# Shaping a minibinder for an NlpC/P60 domain

The target, an NlpC/P60 domain-containing protein from Bacillota: MGFSKKSWYGIDSYVAPLKAKAWQGRKAHIEAMINQAYKYTGKPWLAGCSSSPAYGVDCSGLVIQGLYAGGISPVPTSSIGHAHPGNEWNSRNLGADKHLKRVAYSQRRRGDLVFYYQPGTHTIWHVAIYLGHNRVIESWPPCVMVAPISNSQRNVNAGIKRPFI

The starting binder, 88 residues long: MSLRERAKKELEEILKNASKMSKEELKKKFLELIEQLKKEGGEEGKNAEEVAEVMFSILDEAVGKPSPEEAKAMALAYEVVTEYADNN

In silico complex, binder last:
């Protein structure tokens, strides 16, 4: 499926190339998403960014670029897409999207999206891609890296969603 | 020094030298460390889940403010260990 990515900021028009074909199985789509996310390792966390691996991404920007590579094009909250403060598809939008199937924490599987509340609230604040073995790849200050699914600053308490059934 | 402490020290050394190694060389180093844990780990070393958990544990302790190169090398190490755990 084609996607026109023009944006008034230019850089924000990036859409990761699709890397799994529709006739390939679920695992190929999951691994395409994860491989795309891995291209950002070491790149800075940048609020409001969903850019190419030459730059950086925020938490939802990393997920969105992974979803593009895996074959899902999330509907942005505006025609501009995830590129600018106030126009980005953020972790709350992903968490509320009813097309992403909610699954129980105990059923979490590589390729699922894991959501976090801001400590002391019930507001979704962060999202990451689950890799298995209680590890995630995430864009969390200062950069994209692999980390334990929970730590002292964030716990998986806002649900798990599965983009590739 | 315990096996775990020696393995952690070896991991830290690999990470410090990561910029001098190709992706393939790094993968080989991480696999060699896994093999060392298997060889020297007694009964626990025979259990792939136990070996993987030690590797994950020492990688988690290395997480902090890594350089971009170190973050890439650590992410690669996590994938190597994940593949090991999943296939054994």
């Amino acid at each position: 499926m084609g996607f026109s990515k023009k944006s008034w900021y230019g850089i924000d028009s990036y859409v990761a190339p699709l890397k799994a074909k529709a006739w390939q199985g679920r695992k190929a789509h999951i691994e395409a998403m994860i491989n795309q996310a891995y291209k950002y390792t070491g790149k800075p966390w940048l609020a409001g960014c969903s850019s190419s691996p030459a730059y950086g991404v925020d938490c939802s920007g990393l997920v969105i670029q992974g979803l593009y590579a895996g074959g899902i094009s999330p509907v942005p909250t505006s025609s501009i897409g995830h590129a600018h403060p106030g126009n980005e598809w953020n972790s709350r939008n992903l968490g509320a999207d009813k097309h992403l199937k909610r699954v129980a924490y105990s059923q979490r599987r590589r390729g699922d999206l894991v959501f976090y509340y801001q400590p002391g609230t019930h507001t979704i604040w962060h999202v990451a891609i689950y890799l298995g073995h209680n590890r995630v790849i995430e864009s969390w200050p200062p950069c994209v890296m692999v980390a334990p699914i929970s730590n002292s600053q964030r716990n998986v308490n806002a649900g798990i969603k599965r983009p590739f059934i | 020094m315990s096996l775990r402490e020696r393995a952690k020290k070896e991991l830290e050394e690999i990470l410090k030298n990561a910029s001098k190694m190709s992706k393939e060389e790094l993968k080989k180093k991480f696999l060699e460390l896994i093999e060392q844990l298997k060889k020297e780990g007694g009964e626990e070393g025979k259990n792939a889940e136990e070996v993987a958990e030690v590797m994950f544990s020492i990688l988690d302790e290395a997480v902090g403010k890594p350089s971009p190169e170190e973050a890439k090398a650590m992410a690669l190490a996590y994938e190597v260990v994940t593949e090991y755990a999943d296939n054994n």

The target site combines strand residues (Leu131, Arg135 and Cys143 through Pro148), helical Asn35 and Tyr38, and loop residues Thr41, Gly42, Arg110 and His133. The binder meets it with helices 3 and 4 and the loop between them.

All structures and binding effects here come from computation rather than measurement. Each variant is compared with the template, the best design so far. Mutations are always in the binder, and the contact partners named are the target's.

## Helices 3 and 4 at the target surface

Q: Ser57 grazes target Arg135, Ala71 lies lightly against Gly42 and Cys143 through Met145, and Ala75 packs on Tyr38 and Thr41, its backbone hydrogen-bonding to Tyr38. What do Ser57Asn, Ala71Leu and Ala75Tyr do?

A: The variant scores far below the template, with no reliable pose. Larger side chains may crowd a close fit, though no single mutation can be blamed.

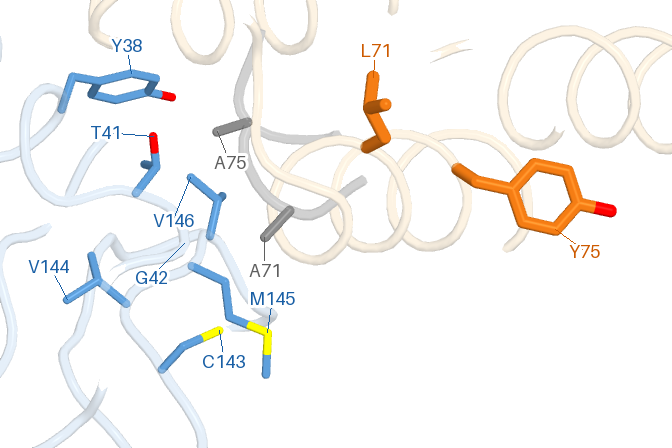
Ala75Tyr and Ala71Leu overlaid on the template's pose near target Tyr38, Thr41 and Met145, with old side chains gray, new ones orange and target residues blue. Throughout, dashed lines are the polar contacts of just the one model drawn; the description keeps to bonds found in a majority of the models.

Q: Tyr78 packs on target Arg135 and Val146. How does Tyr78Phe fare?

A: It scores below the template. The ring keeps both partners and adds Leu131 and His133, but binder Ala75 loses its hydrogen bond to Tyr38. The hydroxyl may help position helix 4.

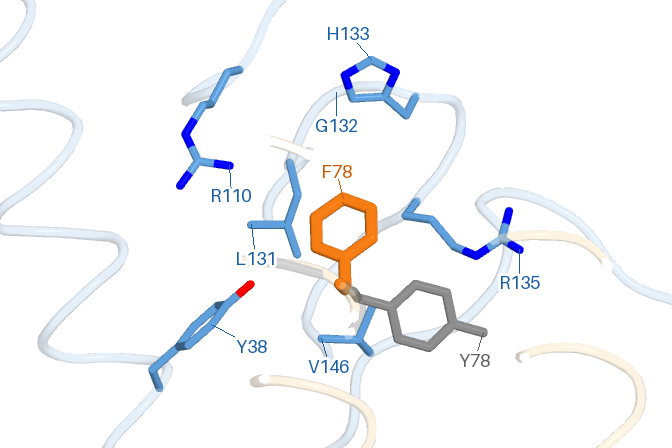
Tyr78Phe among target Leu131, His133, Arg135 and Val146.

Q: Phe56 packs on target His133 and Arg135, while Ala85 brushes His133 and Asp86 hydrogen-bonds to it. What follows from Phe56Met, Ala85Lys and Asp86Phe?

A: The score falls far below the template's, and the pose is uncertain. Losing both a flat ring and a hydrogen-bonding group around His133 could be responsible.

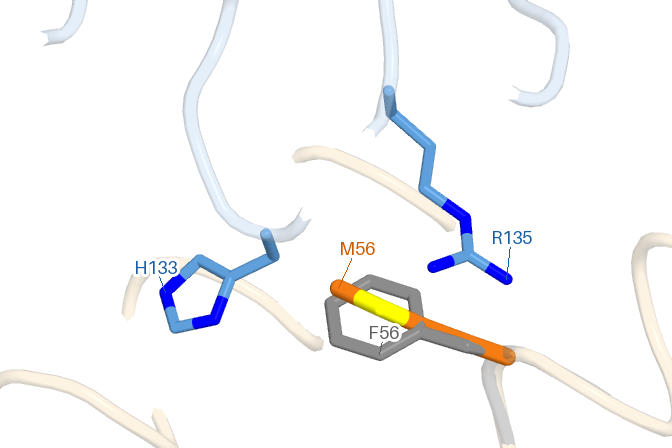
Phe56Met overlaid on the template's pose beside target His133 and Arg135.

Q: Glu79 packs on and hydrogen-bonds to target Tyr38 and forms a salt bridge with Arg110. Thr82 rests on His133, and Ala71 skims the strand. What about Ala71Gly, Glu79Asp and Thr82Ala?

A: This variant scores far below the template and has no dependable pose. All three side chains shrink, probably sacrificing packing, and glycine can loosen a helix.

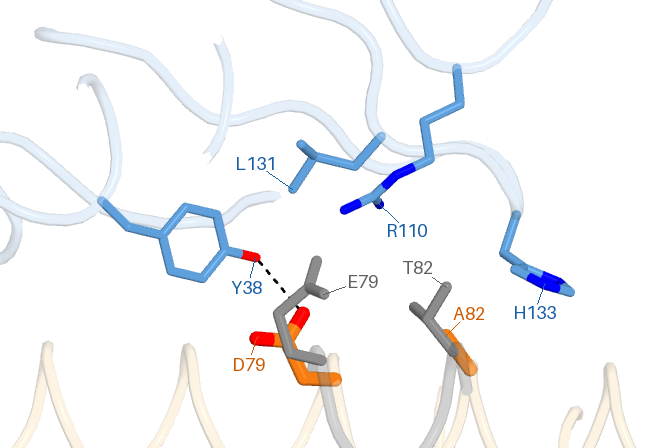
Glu79Asp and Thr82Ala near target Tyr38, Arg110 and His133.

## The binder's periphery and the face of helix 4

Q: Ala7 and Lys9 in helix 1 and Ala62 in helix 3 make no steady target contact. What comes of Ala7Val, Lys9Glu and Ala62Phe?

A: The variant scores above the template and replaces it. None of the new residues holds a target contact, and binder Glu79 loses its hydrogen bond to Tyr38. The contacts leave the gain unexplained, though it might arise within the binder's fold.

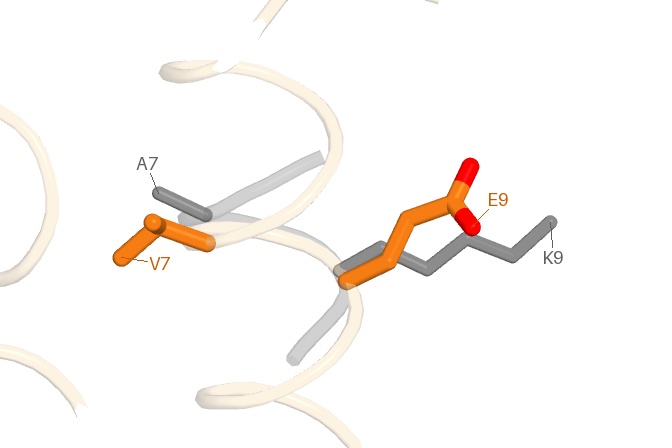
Ala7Val and Lys9Glu, with no target residue near enough to draw.

Q: Glu79 now only packs on target Tyr38. What does reversing its charge with Glu79Lys do?

A: Scoring above the template, it is carried forward. Lysine also packs on Tyr38, where its long hydrocarbon stem may suit the ring. The position evidently needs no acid, but the contacts do not show why lysine is preferred.

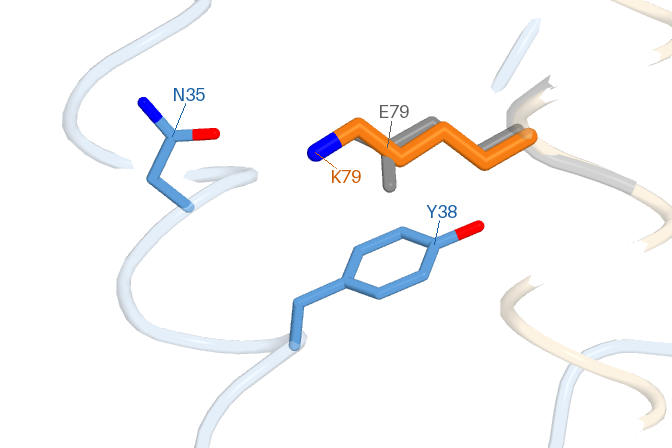
Glu79Lys beside target Asn35 and Tyr38.

Q: Phe56 lies against target His133 and Arg135, Asp60 pairs with Arg135 and packs on Pro148, and loop residue Lys65 has no steady partner. How do Phe56Tyr, Asp60Tyr and Lys65Asn fare?

A: Together they score far below the template, leaving the pose unresolved. Tyrosine cannot reproduce Asp60's salt bridge, which is one plausible cause.

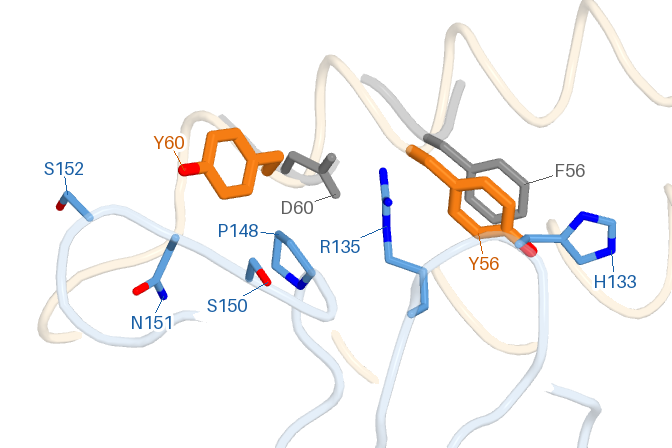
Asp60Tyr and Phe56Tyr near target His133, Arg135 and Pro148.

Q: Thr82 now just grazes target Arg110, Leu131 and His133. What happens with Thr82Glu?

A: It scores far below the template. Glutamate forms a salt bridge with Arg110, but binder Ala75 loses its hydrogen bond to Tyr38. The new pairing may pull helix 4 out of position.

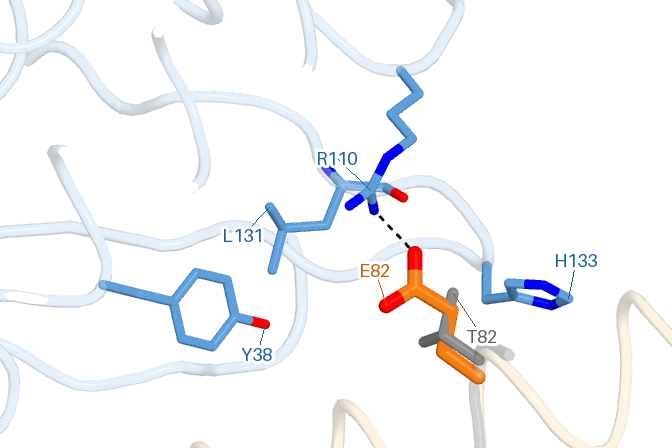
Thr82Glu near target Tyr38, Arg110, Leu131 and His133.

Q: Ala71 still only skims target Gly42 and Cys143 through Met145, while Met55 and Met74 lack steady contacts. What do Met55Phe, Ala71Thr and Met74Asn bring?

A: They score above the template, and all three are kept. Thr71 packs on Cys143 and Met145, while the other two stay off the target. Binder Glu53 gains a salt bridge with Arg135, and Ala75 stops packing on Tyr38 but keeps the hydrogen bond. Threonine may fill a shallow gap, although its contribution is not isolated.

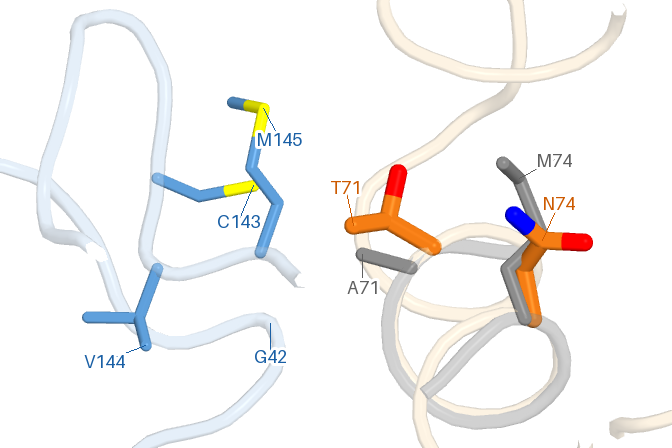
Ala71Thr and Met74Asn near target Gly42, Cys143, Val144 and Met145.

## Around His133 and Arg135

Q: Glu49 and Asp86 each hydrogen-bond to target His133, and Tyr78 packs on Arg135 and Val146. What is the effect of Glu49Trp, Tyr78Gln and Asp86Leu?

A: The variant scores far below the template. Trp49 packs on His133, Gln78 hydrogen-bonds to Arg135 and packs on Val146, and Leu86 loses contact. Both hydrogen bonds to His133 disappear, as do the Glu53 salt bridge, Val63's packing on Ala147 and Ala75's hydrogen bond. The new contacts apparently cannot offset these losses.

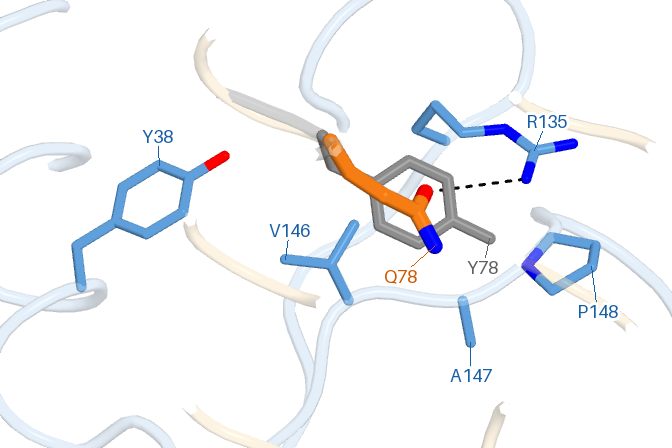
Tyr78Gln near target Tyr38, Arg135 and Val146.

Q: Loop residue Val63 packs on target Ala147, Lys79 packs on Tyr38, and Asp86 hydrogen-bonds to His133. Where do Val63Lys, Lys79Arg and Asp86Glu lead?

A: Their score is below the template's. Lys63 adds Pro148 as a partner, and binder Thr71 adds Gly42. Arg79 stays on Tyr38 and hydrogen-bonds to Asn35, but approaches positively charged Arg110. Glu86 only brushes Arg110 and His133. Repulsion and the lost hydrogen bond may outweigh the additions.

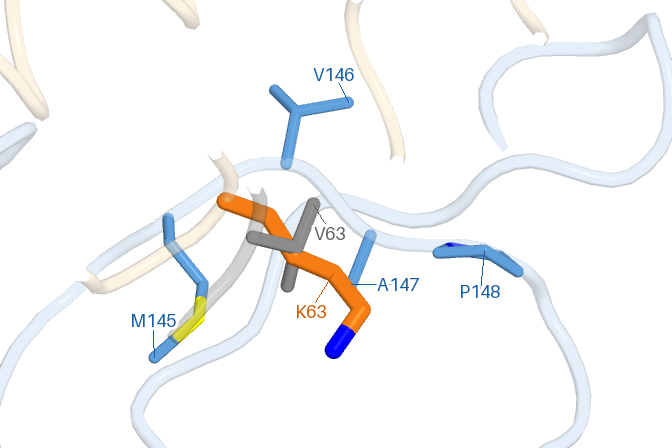
Val63Lys beside target Met145, Ala147 and Pro148.

Q: Glu53 pairs with target Arg135, while Phe56 and Tyr78 pack on it, also touching His133 and Val146, respectively. What about Glu53Asp, Phe56Arg and Tyr78Asn?

A: With no trustworthy pose, the variant scores far below the template. Removing two rings and placing a positive charge beside Arg135 probably disrupts its surroundings.

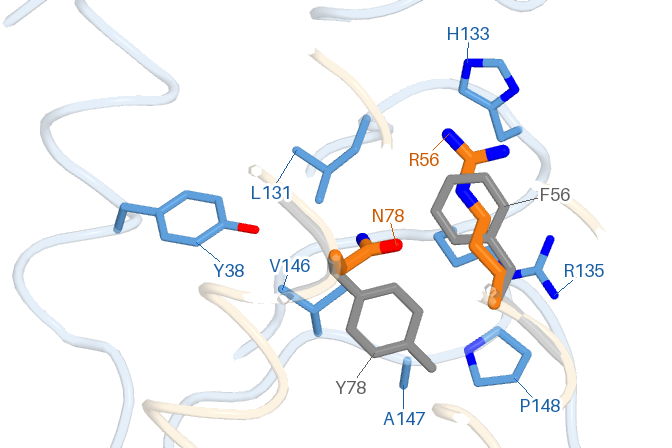
Tyr78Asn and Phe56Arg overlaid on the template's pose near target His133, Arg135 and Val146.

Q: Glu49 hydrogen-bonds to target His133, and Glu53 and Asp60 both form salt bridges with Arg135. How do the amides of Glu49Asn, Glu53Gln and Asp60Asn compare?

A: They score far below the template and yield no settled pose. Amides can hydrogen-bond but carry no charge, so the result suggests that this patch depends on the acids as a group.

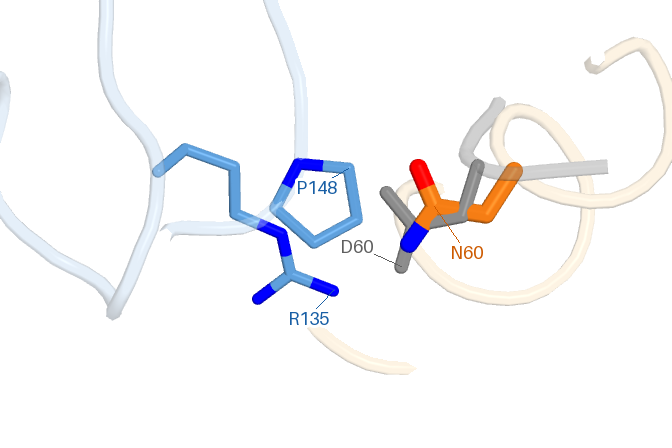
Asp60Asn overlaid on the template's pose beside target Arg135 and Pro148.

Q: Val63 touches target Ala147, Tyr78 lies on Arg135 and Val146, and Asp86 hydrogen-bonds to His133. What results from Val63Phe, Tyr78Phe and Asp86Leu?

A: The score drops far below the template's, and placement is uncertain. Tyr78Phe was unfavorable alone in an earlier template. Extra bulk in the loop and a lost hydrogen bond may add to that cost.

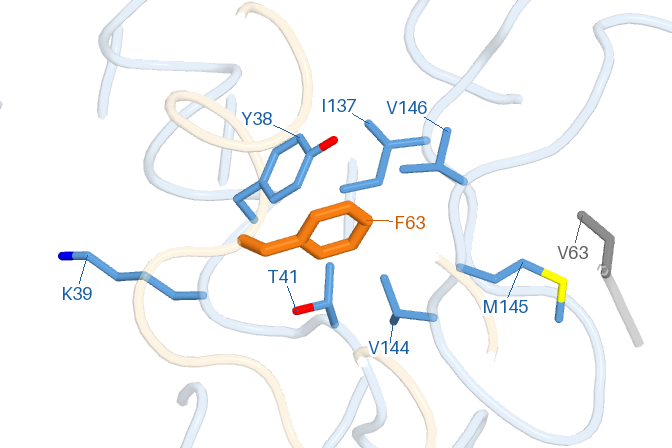
Val63Phe overlaid on the template's pose near target Tyr38, Val144, Met145 and Val146.

## Along the strands and the connecting loop

Q: Asp60 forms a salt bridge with target Arg135 and packs on Pro148. What does one extra methylene, Asp60Glu, do?

A: It scores far below the template. Both contacts persist and binder Thr71 gains Gly42, so the contacts alone do not explain the drop. Aspartate's shorter reach may fit better, with less flexibility to give up.

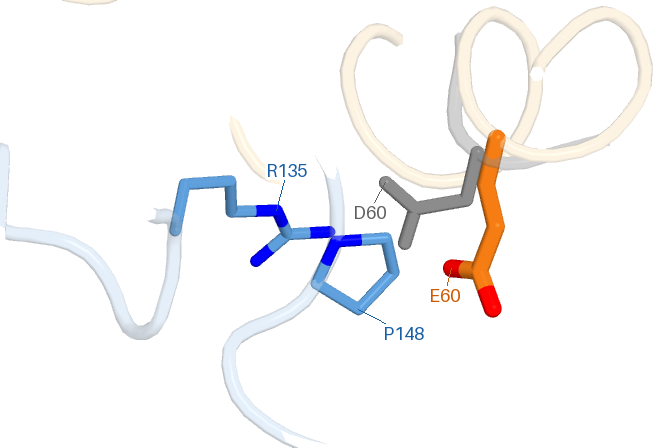
Asp60Glu beside target Arg135 and Pro148.

Q: Glu53 pairs with target Arg135, Tyr78 packs on Arg135 and Val146, and Ala85 grazes His133. How do Glu53Gln, Tyr78Leu and Ala85Val fare?

A: No convincing pose emerges, and the variant scores far below the template. Arg135 loses both a charged partner and an aromatic neighbor, which may explain the result.

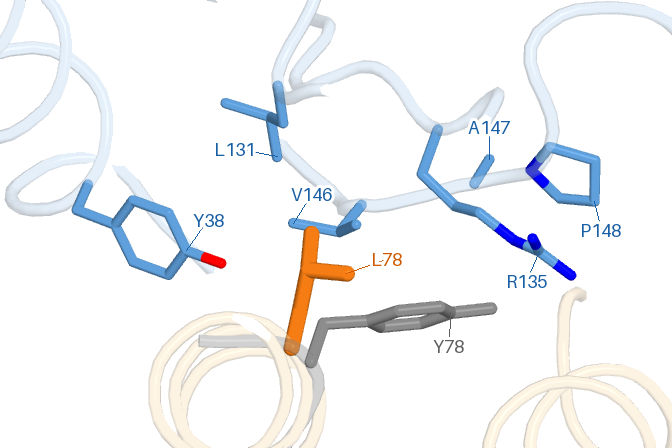
Tyr78Leu overlaid on the template's pose near target Tyr38, Arg135 and Val146.

Q: Phe62 has no steady target contact, Lys79 packs on target Tyr38, and Thr82 brushes Arg110, Leu131 and His133. What do Phe62Glu, Lys79Met and Thr82Asp do?

A: They score far below the template, without a clear pose. An acid at 82 echoes the unfavorable Thr82Glu, but the other mutations, each replacing a residue from an earlier gain, could matter too.

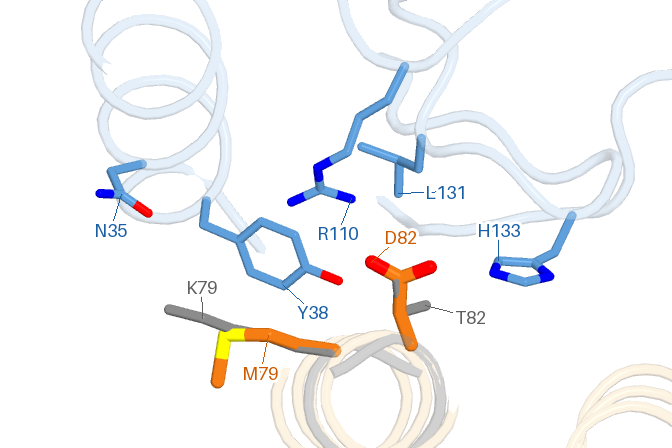
Thr82Asp and Lys79Met overlaid on the template's pose near target Tyr38, Arg110 and His133.

Q: Phe56 packs on target His133 and Arg135, Val63 on Ala147, and Pro68 on Gly42. What follows from Phe56Tyr, Val63Leu and Pro68Leu?

A: This combination scores far below the template. Each position keeps its partners, and Leu63 adds Pro148. However, binder Glu53 loses its salt bridge, and Thr71 trades Cys143 and Met145 for Gly42. Larger side chains may shift the binder off its fit.

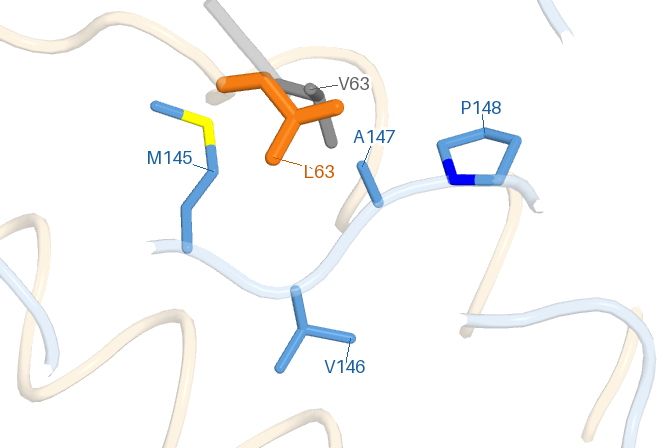
Val63Leu beside target Met145, Ala147 and Pro148.

## What this target wants

The best design carries Ala7Val, Lys9Glu, Met55Phe, Ala62Phe, Ala71Thr, Met74Asn and Glu79Lys. It scores far above the starting binder, with a confidently predicted interface.

Its sequence: MSLRERVKEELEEILKNASKMSKEELKKKFLELIEQLKKEGGEEGKNAEEVAEVFFSILDEFVGKPSPEETKANALAYKVVTEYADNN

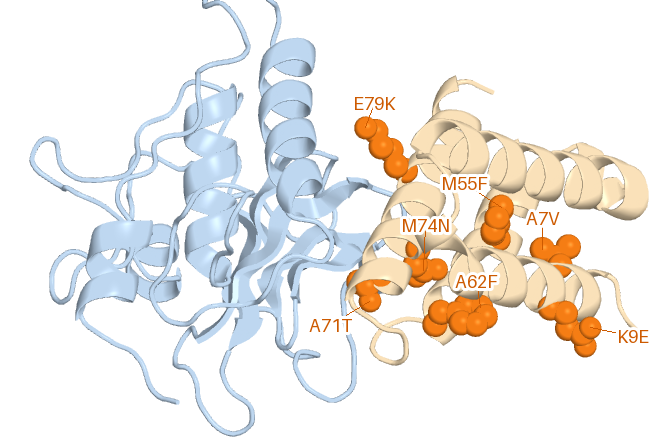
The whole final complex, with the target pale blue, the binder pale orange and side chains that differ from the start as orange spheres.

The predictions favor surrounding target Arg135 with acids at binder positions 53 and 60 and aromatic rings at 56 and 78. Single mutations specifically support aspartate over glutamate at 60 and tyrosine over phenylalanine at 78. Target His133 takes hydrogen bonds from Glu49 and Asp86, although these were changed only in combinations.

Elsewhere, the favored fit uses compact residues: Val63 on target Ala147, Pro68 on Gly42, Thr71 on Cys143 and Met145, and Ala75 on Thr41 and Val146. Binder Lys72 packs on target Thr41, and Lys79, preferred to glutamate, packs on Tyr38. Ala75's backbone hydrogen bond to Tyr38 seems worth preserving, since every variant seen to lose it scores below its template.

The predictions discourage an acid at 82, neutralizing the acids facing Arg135 and His133, and combinations that add bulk at 63, 68 or 75. An extra contact, even a salt bridge, can accompany weaker predicted binding when existing contacts are disturbed.